Interviewer: The target is muconolactone delta-isomerase from Sphingomonadaceae: MDFMVEMEIGVPPDLDAETLADLTRRERERAVEIFEAGDFFQQVWVVPGQRSRIMICSAADAKELHETFQSLPAFPWCRFKVSPLIGQAPGAPICPVD

The starting binder is an antibody Fv, numbered sequentially along each chain: VH: EVKLEESGGGLVQPGGSMKLSCAASGFTFSTYYMDWVRQSPEKGLEWVAEIRSRGSNYAIHYAESVKGRFTVSRDDSKSSVYLQMNSLRAEDTGIYYCSGGRFLYWGQGTLVTVSA VL: QVVLTQSPGIMSASPGEKVTITCSASSSVNTMYWFQQKPGTSPKLWIYSTDELRSGVPARFRGSGSGTSYSLTISRMEAEDAATYYCQQRSSYPITFGGGTKLEIK

Predicted complex (target, then binder):
Amino acid sequence: MDFMVEMEIGVPPDLDAETLADLTRRERERAVEIFEAGDFFQQVWVVPGQRSRIMICSAADAKELHETFQSLPAFPWCRFKVSPLIGQAPGAPICPVD
Amino acid sequence: EVKLEESGGGLVQPGGSMKLSCAASGFTFSTYYMDWVRQSPEKGLEWVAEIRSRGSNYAIHYAESVKGRFTVSRDDSKSSVYLQMNSLRAEDTGIYYCSGGRFLYWGQGTLVTVSA
Amino acid sequence: QVVLTQSPGIMSASPGEKVTITCSASSSVNTMYWFQQKPGTSPKLWIYSTDELRSGVPARFRGSGSGTSYSLTISRMEAEDAATYYCQQRSSYPITFGGGTKLEIK
């Protein structure tokens, strides 16, 4: 299944520098692992001026999608809005009349 | 805990066939690329084959030395990957590792010996 | 096919010595990966994306390089670092490994 995902991140502003640096390192390592491991991340965009991402993700189902996001160290500070997607053949009407 | 477990290795005569299996658990198998890597004292680590995941249409790549003789496949419902080896040669002898997530996870290996 | 040539093939180092292992590619690659293997065990991803240490890898390890020239450095050799190290490229198929560098402790 394909999913469109909107993600925002907001870490606590009072994290000490050592804790924030460790979180950043672990997050980067896990993100690289997922990016390189296969095809979970189909496409990822930075949204200019925001601490957010728009993504197309592929997973077997919503449970696998959720578990993959849960594996990110920064997950507790992320908000995800997930839209499941159904493929449409080229040339099919955008607004079906009947 | 991630676990990869190879099986099906053993002794086989030149020209023979053998099928290796790898059972995976502890990770989201269906989105992970899976690879076979072999090791011998003469050649060290040698990549053999890769099968990609559903989002990449299960694309397959082989090392030139095994192309036409080996077939990699996967069954996502069983979290398993397979290597069918045909027309085996002495130089195919080695420890065969199953590896997942672009070499992030490795099994313990299974020994394949091709000897007359 | 990208051929990876590691140098040296075998080396020894005393505790506390700086160790450098090189990996030369026959054509330019974007990134290099390093694996550590001890006898009787499977390879372990040690350094990813050329210069990033995998979690649990001691800070004395460093990866560097670009294009056709890459290296793994240990700032101060320790007994537990004795192992065989392999470089790997996955920028193009076929995926290839270096021939390995066996690192021994004196």

How does it sit?

Designer: All structures and binding changes here are computed, not measured. VH Thr31 and Tyr33 make backbone-to-backbone hydrogen bonds with target Asp39 and Ala37, while VH CDR-H2 surrounds Asp39 with further hydrogen bonds. VL lies along a target helix, with VL Glu52 and Arg90 forming salt bridges to its Arg28 and Glu36. This design is our first reference.

Interviewer: Do VH Ser30 to Glu and Gly101 to Leu strengthen or weaken the complex?

Designer: They are predicted to weaken it greatly, and no reliable pose emerges. Ser30 hydrogen-bonds to target Glu64, so glutamate would bring like charges together. Leucine may also crowd CDR-H3, where Gly101 grazes target Ala37. Either could be responsible.

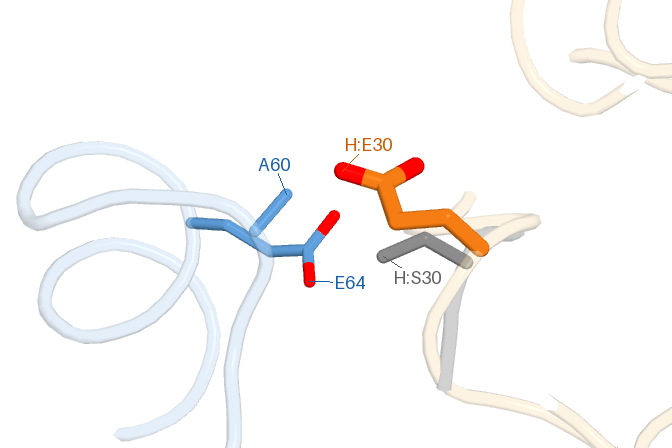
VH Ser30 to Glu, laid onto the earlier pose near target Ala60 and Glu64, with the old side chain gray, the new orange and target residues blue. The close-ups each come from a single predicted structure, whose polar contacts are dashed; a bond that most other predictions lack is treated as absent in the text.

Interviewer: Should VL Arg54 to Ser with Ser55 to Asp bind worse than the reference?

Designer: Yes, far worse in the prediction, with no trustworthy placement. In CDR-L2, Ser55 hydrogen-bonds to target Arg25 and Glu29, and Arg54 brushes Glu29. Removing a positive charge and adding a negative one beside that glutamate probably causes repulsion.

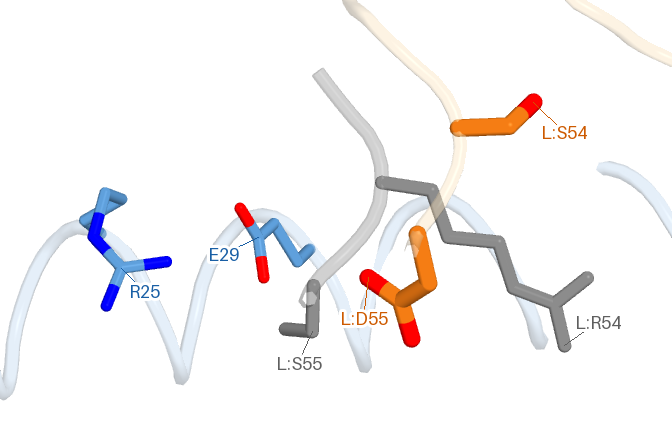
VL Arg54 to Ser and Ser55 to Asp, with target Arg25 and Glu29.

Interviewer: Verdict on VH Gly55 to Ile with VL Arg90 to Lys?

Designer: Beneficial, as modelled, and this becomes the reference. Isoleucine trades glycine's backbone hydrogen bond to target Asp39 for packing against Asp39 and Ser58. VH Ser56 loses its backbone bond to Asp39, but VH Tyr33 gains a hydrogen bond there. Lysine keeps the salt bridge to target Glu36. The added packing may help, though neither mutation is isolated.

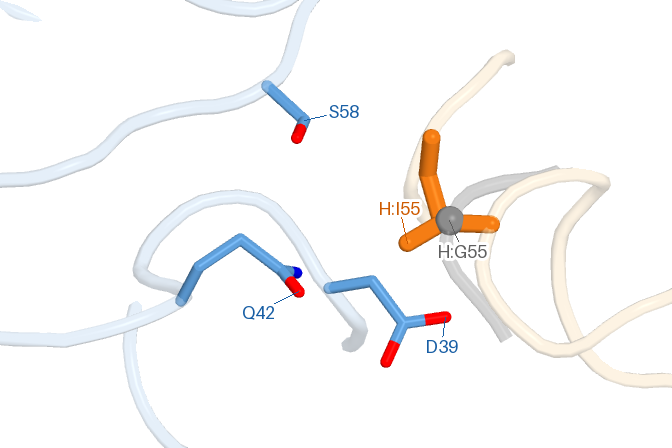
VH Gly55 to Ile, with target Asp39, Gln42 and Ser58.

Interviewer: Does VH Ile55 to Gly, with VL Thr31 to Lys and Glu52 to Tyr, improve complementarity?

Designer: No, predicted binding worsens sharply. Around target Asp39, the backbone bonds return, while the isoleucine packing and VH Tyr33 bond go. Tyr52 rests against target Arg28 without a salt bridge, and VL Ser55 loses hydrogen bonds to target Arg25 and Glu29. VL Ser49 gains one to target Glu36, apparently too little compensation. Neither residue at VL 31 makes lasting contact.

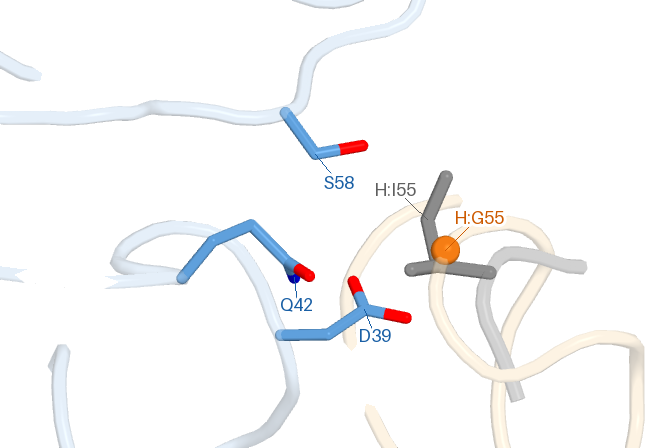
VH Ile55 to Gly, with target Asp39, Gln42 and Ser58.

Interviewer: Where does VH Thr28 to Pro with VL Glu52 to Tyr land relative to the reference?

Designer: On par in the prediction, so the reference stays. Proline, in CDR-H1, lies against target Glu64 as threonine does. Tyrosine again replaces the salt bridge to target Arg28 with packing. Both mutations may be harmless here, or their effects may cancel.

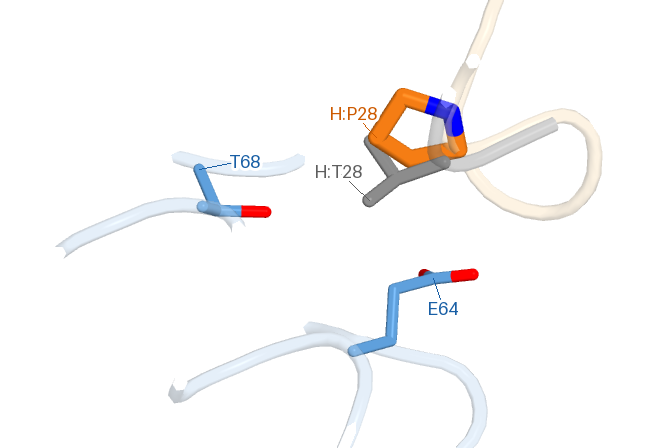
VH Thr28 to Pro, with target Glu64 and Thr68.

Interviewer: Does VH Thr31 to Ser with VL Glu52 to Tyr strengthen or weaken binding?

Designer: Computed binding is much weaker. Serine keeps the backbone bond to target Asp39 and the packing on Phe40. The visible losses are in VL: the salt bridge to target Arg28 and Ser55's bond to target Arg25. They may matter, but hardly explain so large a drop.

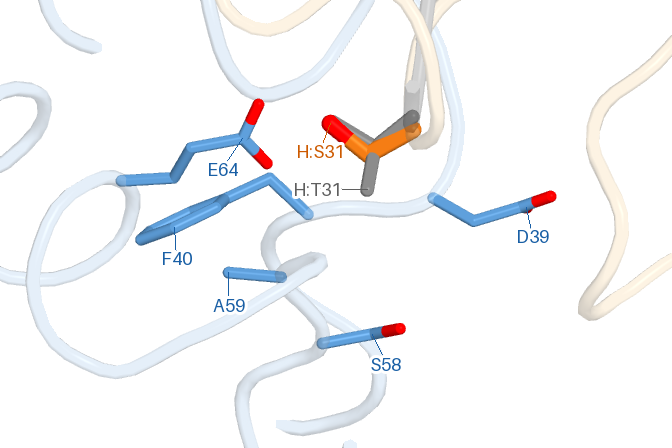
VH Thr31 to Ser, with target Asp39, Phe40, Ser58, Ala59 and Glu64.

Interviewer: Would VH Tyr32 to Phe with VL Glu52 to Tyr bind worse than the reference?

Designer: Yes, it is expected to bind far worse. Phenylalanine still packs against target Ala37, while the same two VL contacts disappear. Ser55's bond to target Arg25 is lost in all three weakened Tyr52 variants but not the neutral one, suggesting that tyrosine can unsettle CDR-L2, depending on what accompanies it.

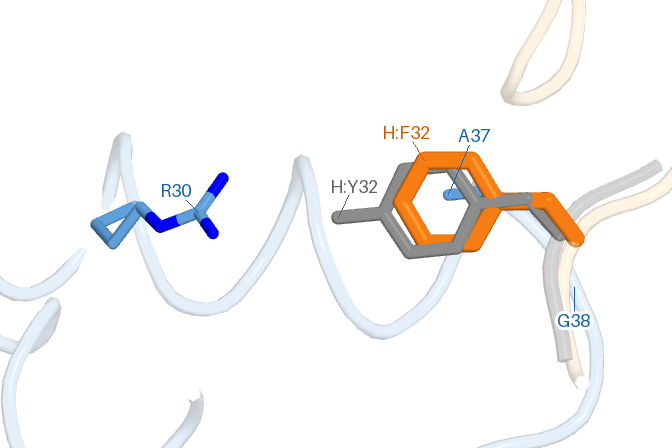
VH Tyr32 to Phe, with target Arg30, Ala37 and Gly38.

Interviewer: Your verdict on VH Tyr33 to Lys and Ile55 to Thr?

Designer: Strongly detrimental in the model, which finds no dependable pose. Tyr33 bonds to target Ala37 and Asp39 and covers Gly38. Lysine might seem suited to an aspartate, but lacks that flat ring, and threonine offers less packing surface than isoleucine. Both losses could contribute.

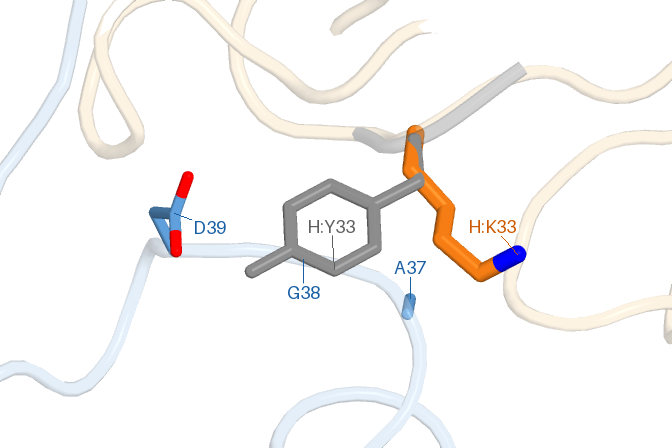
VH Tyr33 to Lys, laid onto the earlier pose, with target Ala37, Gly38 and Asp39.

Interviewer: Do VH Thr28 to Pro and Tyr32 to Phe together improve the fit?

Designer: Yes, predicted binding improves, and both carry forward in a new reference. Proline now touches target Thr68 as well as Glu64, phenylalanine stays on target Ala37, and VH Tyr105 gains a hydrogen bond to target Arg30. Proline may stiffen the loop usefully. Each mutation appeared earlier with VL Tyr52, which may have masked a benefit.

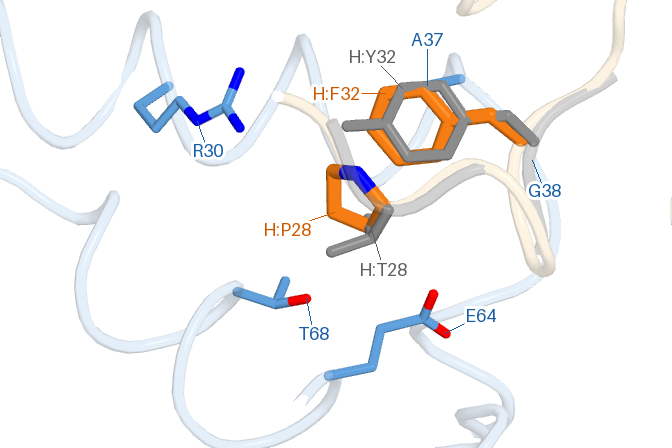
VH Thr28 to Pro and Tyr32 to Phe, with target Arg30, Ala37, Gly38, Glu64 and Thr68.

Interviewer: Where does VH Thr31 to Asn with Leu104 to Val land?

Designer: Far below the reference in predicted binding. Asparagine keeps the backbone bond to target Asp39 and adds hydrogen bonds to Glu64 and the Ser58 backbone, but leaves Phe40. VH Pro28 loses target Thr68, while the shorter valine still meets target Glu33. Extra hydrogen bonds may not repay lost packing.

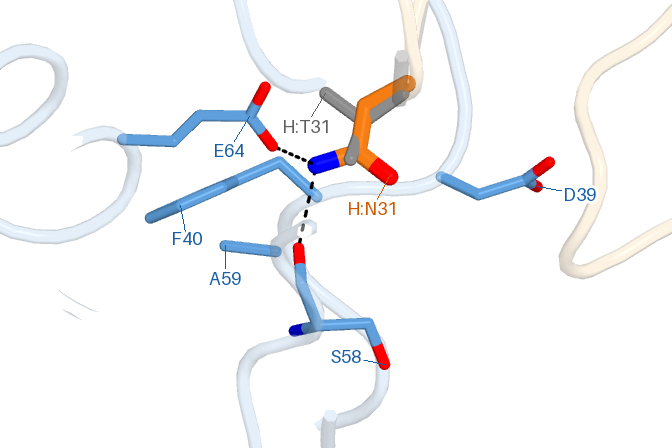
VH Thr31 to Asn, with target Asp39, Phe40, Ser58, Ala59 and Glu64.

Interviewer: Do VH Thr31 to Leu and Ser56 to Gly strengthen or weaken the complex?

Designer: They weaken the modelled complex severely, leaving its pose uncertain. Leucine may be too bulky where threonine fits against target Phe40, and glycine removes a hydroxyl that bonds to target Asp39.

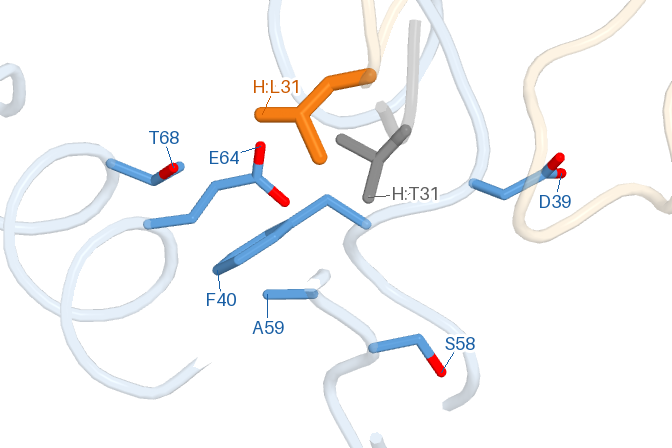
VH Thr31 to Leu, with target Asp39, Phe40, Ser58, Ala59, Glu64 and Thr68.

Interviewer: Should VH Thr31 to Ser and Ser53 to Ala, with VL Ser91 to Glu, bind worse than the reference?

Designer: No, it is predicted to bind better, and becomes the reference. Ser31 preserves threonine's contacts, Ala53 gives up a hydrogen bond to target Asp39, and VL 91 has no lasting contact either way. The gains are nearby: VH Ser30 bonds to the target Ala60 backbone, VH Phe32 reaches target Ile34, and VH Arg54 forms a salt bridge with target Asp2. Smaller side chains may let the loops settle closer, though this step cannot apportion credit.

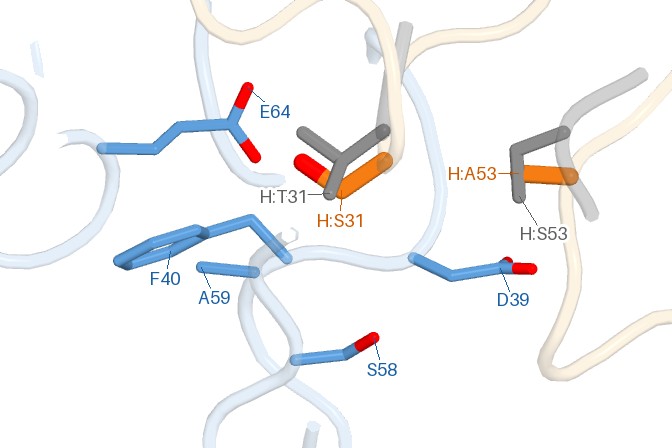
VH Thr31 to Ser and Ser53 to Ala, with target Asp39, Phe40, Ser58, Ala59 and Glu64.

Interviewer: Verdict on VH Arg102 to Lys, with VL Tyr48 to Phe and Ser49 to Val?

Designer: Neutral by prediction, so the reference stands. Lys102 keeps the packing on target Glu36 and Ala37, framework Phe48 keeps that on target Glu29 and Val32, and position 49 remains peripheral. A little packing is gained elsewhere, while VH Phe32 loses target Ile34. Preserving the charge and the ring seems sufficient.

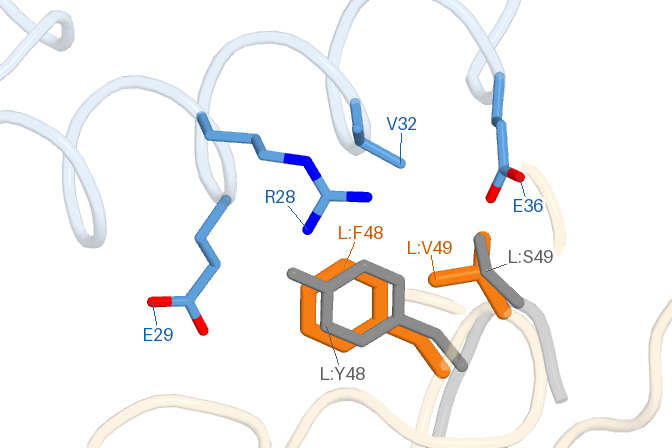
VL Tyr48 to Phe and Ser49 to Val, with target Arg28, Glu29, Val32 and Glu36.

Interviewer: Do VH Ala53 to Glu and Tyr105 to Leu improve complementarity?

Designer: No, computed binding is far worse, with no credible pose. Glutamate would put bulk and negative charge beside target Asp39, which alanine only grazes. Leucine cannot make tyrosine's hydrogen bond to target Arg30. Either could explain it.

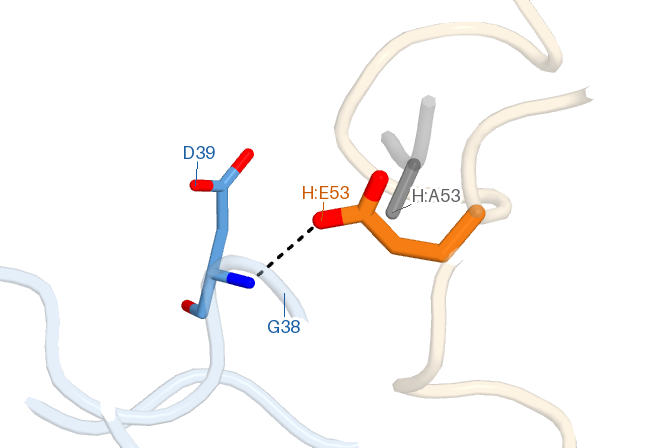
VH Ala53 to Glu, with target Gly38 and Asp39.

Interviewer: Where does the variant with VH Phe32 to Trp, Arg54 to Tyr and Ile55 to Phe land?

Designer: Far below the reference, as predicted binding goes. Tyr54 loses arginine's salt bridge to target Asp2 and hydrogen bonds to Met1 and Ser58. Trp32 keeps target Ala37 but loses Ile34. Phe55 gains a backbone bond to target Asp39 but stops packing on Ser58, and VH Arg102 leaves target Ala37. The lost arginine network is a plausible cause, although three larger rings arrive together.

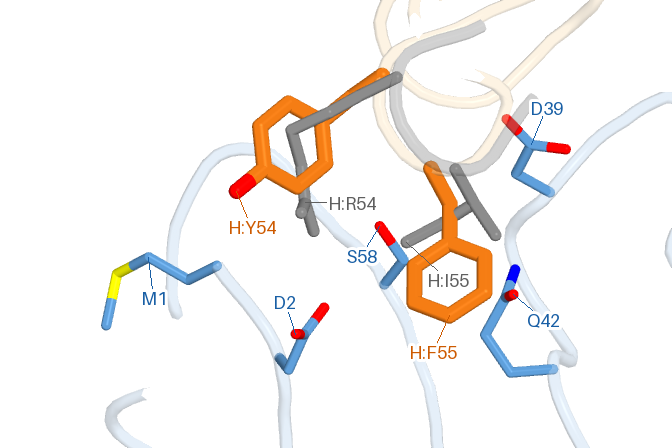
VH Arg54 to Tyr and Ile55 to Phe, with target Met1, Asp2, Asp39, Gln42 and Ser58.

Interviewer: Which design is best overall?

Designer: The one with VH Pro28, Ser31, Phe32, Ala53 and Ile55, and VL Lys90 and Glu91. It has a confidently modelled interface and is predicted to bind far better than the start: VH: EVKLEESGGGLVQPGGSMKLSCAASGFPFSSFYMDWVRQSPEKGLEWVAEIRARISNYAIHYAESVKGRFTVSRDDSKSSVYLQMNSLRAEDTGIYYCSGGRFLYWGQGTLVTVSA VL: QVVLTQSPGIMSASPGEKVTITCSASSSVNTMYWFQQKPGTSPKLWIYSTDELRSGVPARFRGSGSGTSYSLTISRMEAEDAATYYCQQKESYPITFGGGTKLEIK

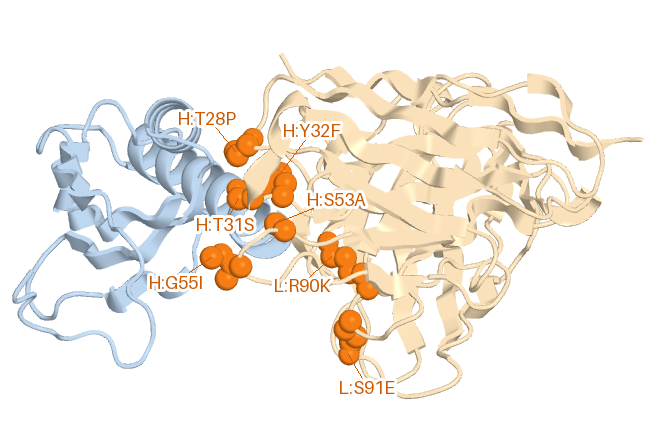
The final complex, with the target pale blue, the binder pale orange and side chains differing from the start as orange spheres.

Interviewer: What does this target want from a binder?

Designer: The predictions favor a close grip on its Ala37 to Phe40 loop: backbone bonds from VH 31 and Tyr33, small residues at VH 31 and 53, a hydroxyl at VH 56, and packing from VH Phe32 and Ile55. Around that, VH Pro28 and Ser30 meet target Glu64, and VH Tyr105 bonds to target Arg30.

They also favor matched charges: VH Arg54 at target Asp2, VL Arg54 at target Glu29 and Glu33, VL Lys90 at target Glu36, and VL Glu52 at target Arg28. They argue against acids at VH 30, VH 53 or VL 55, which face the target's own acids, against larger residues at VH 31, and against giving up salt bridges for aromatic packing. Since every step combines mutations, each single-position preference remains an inference.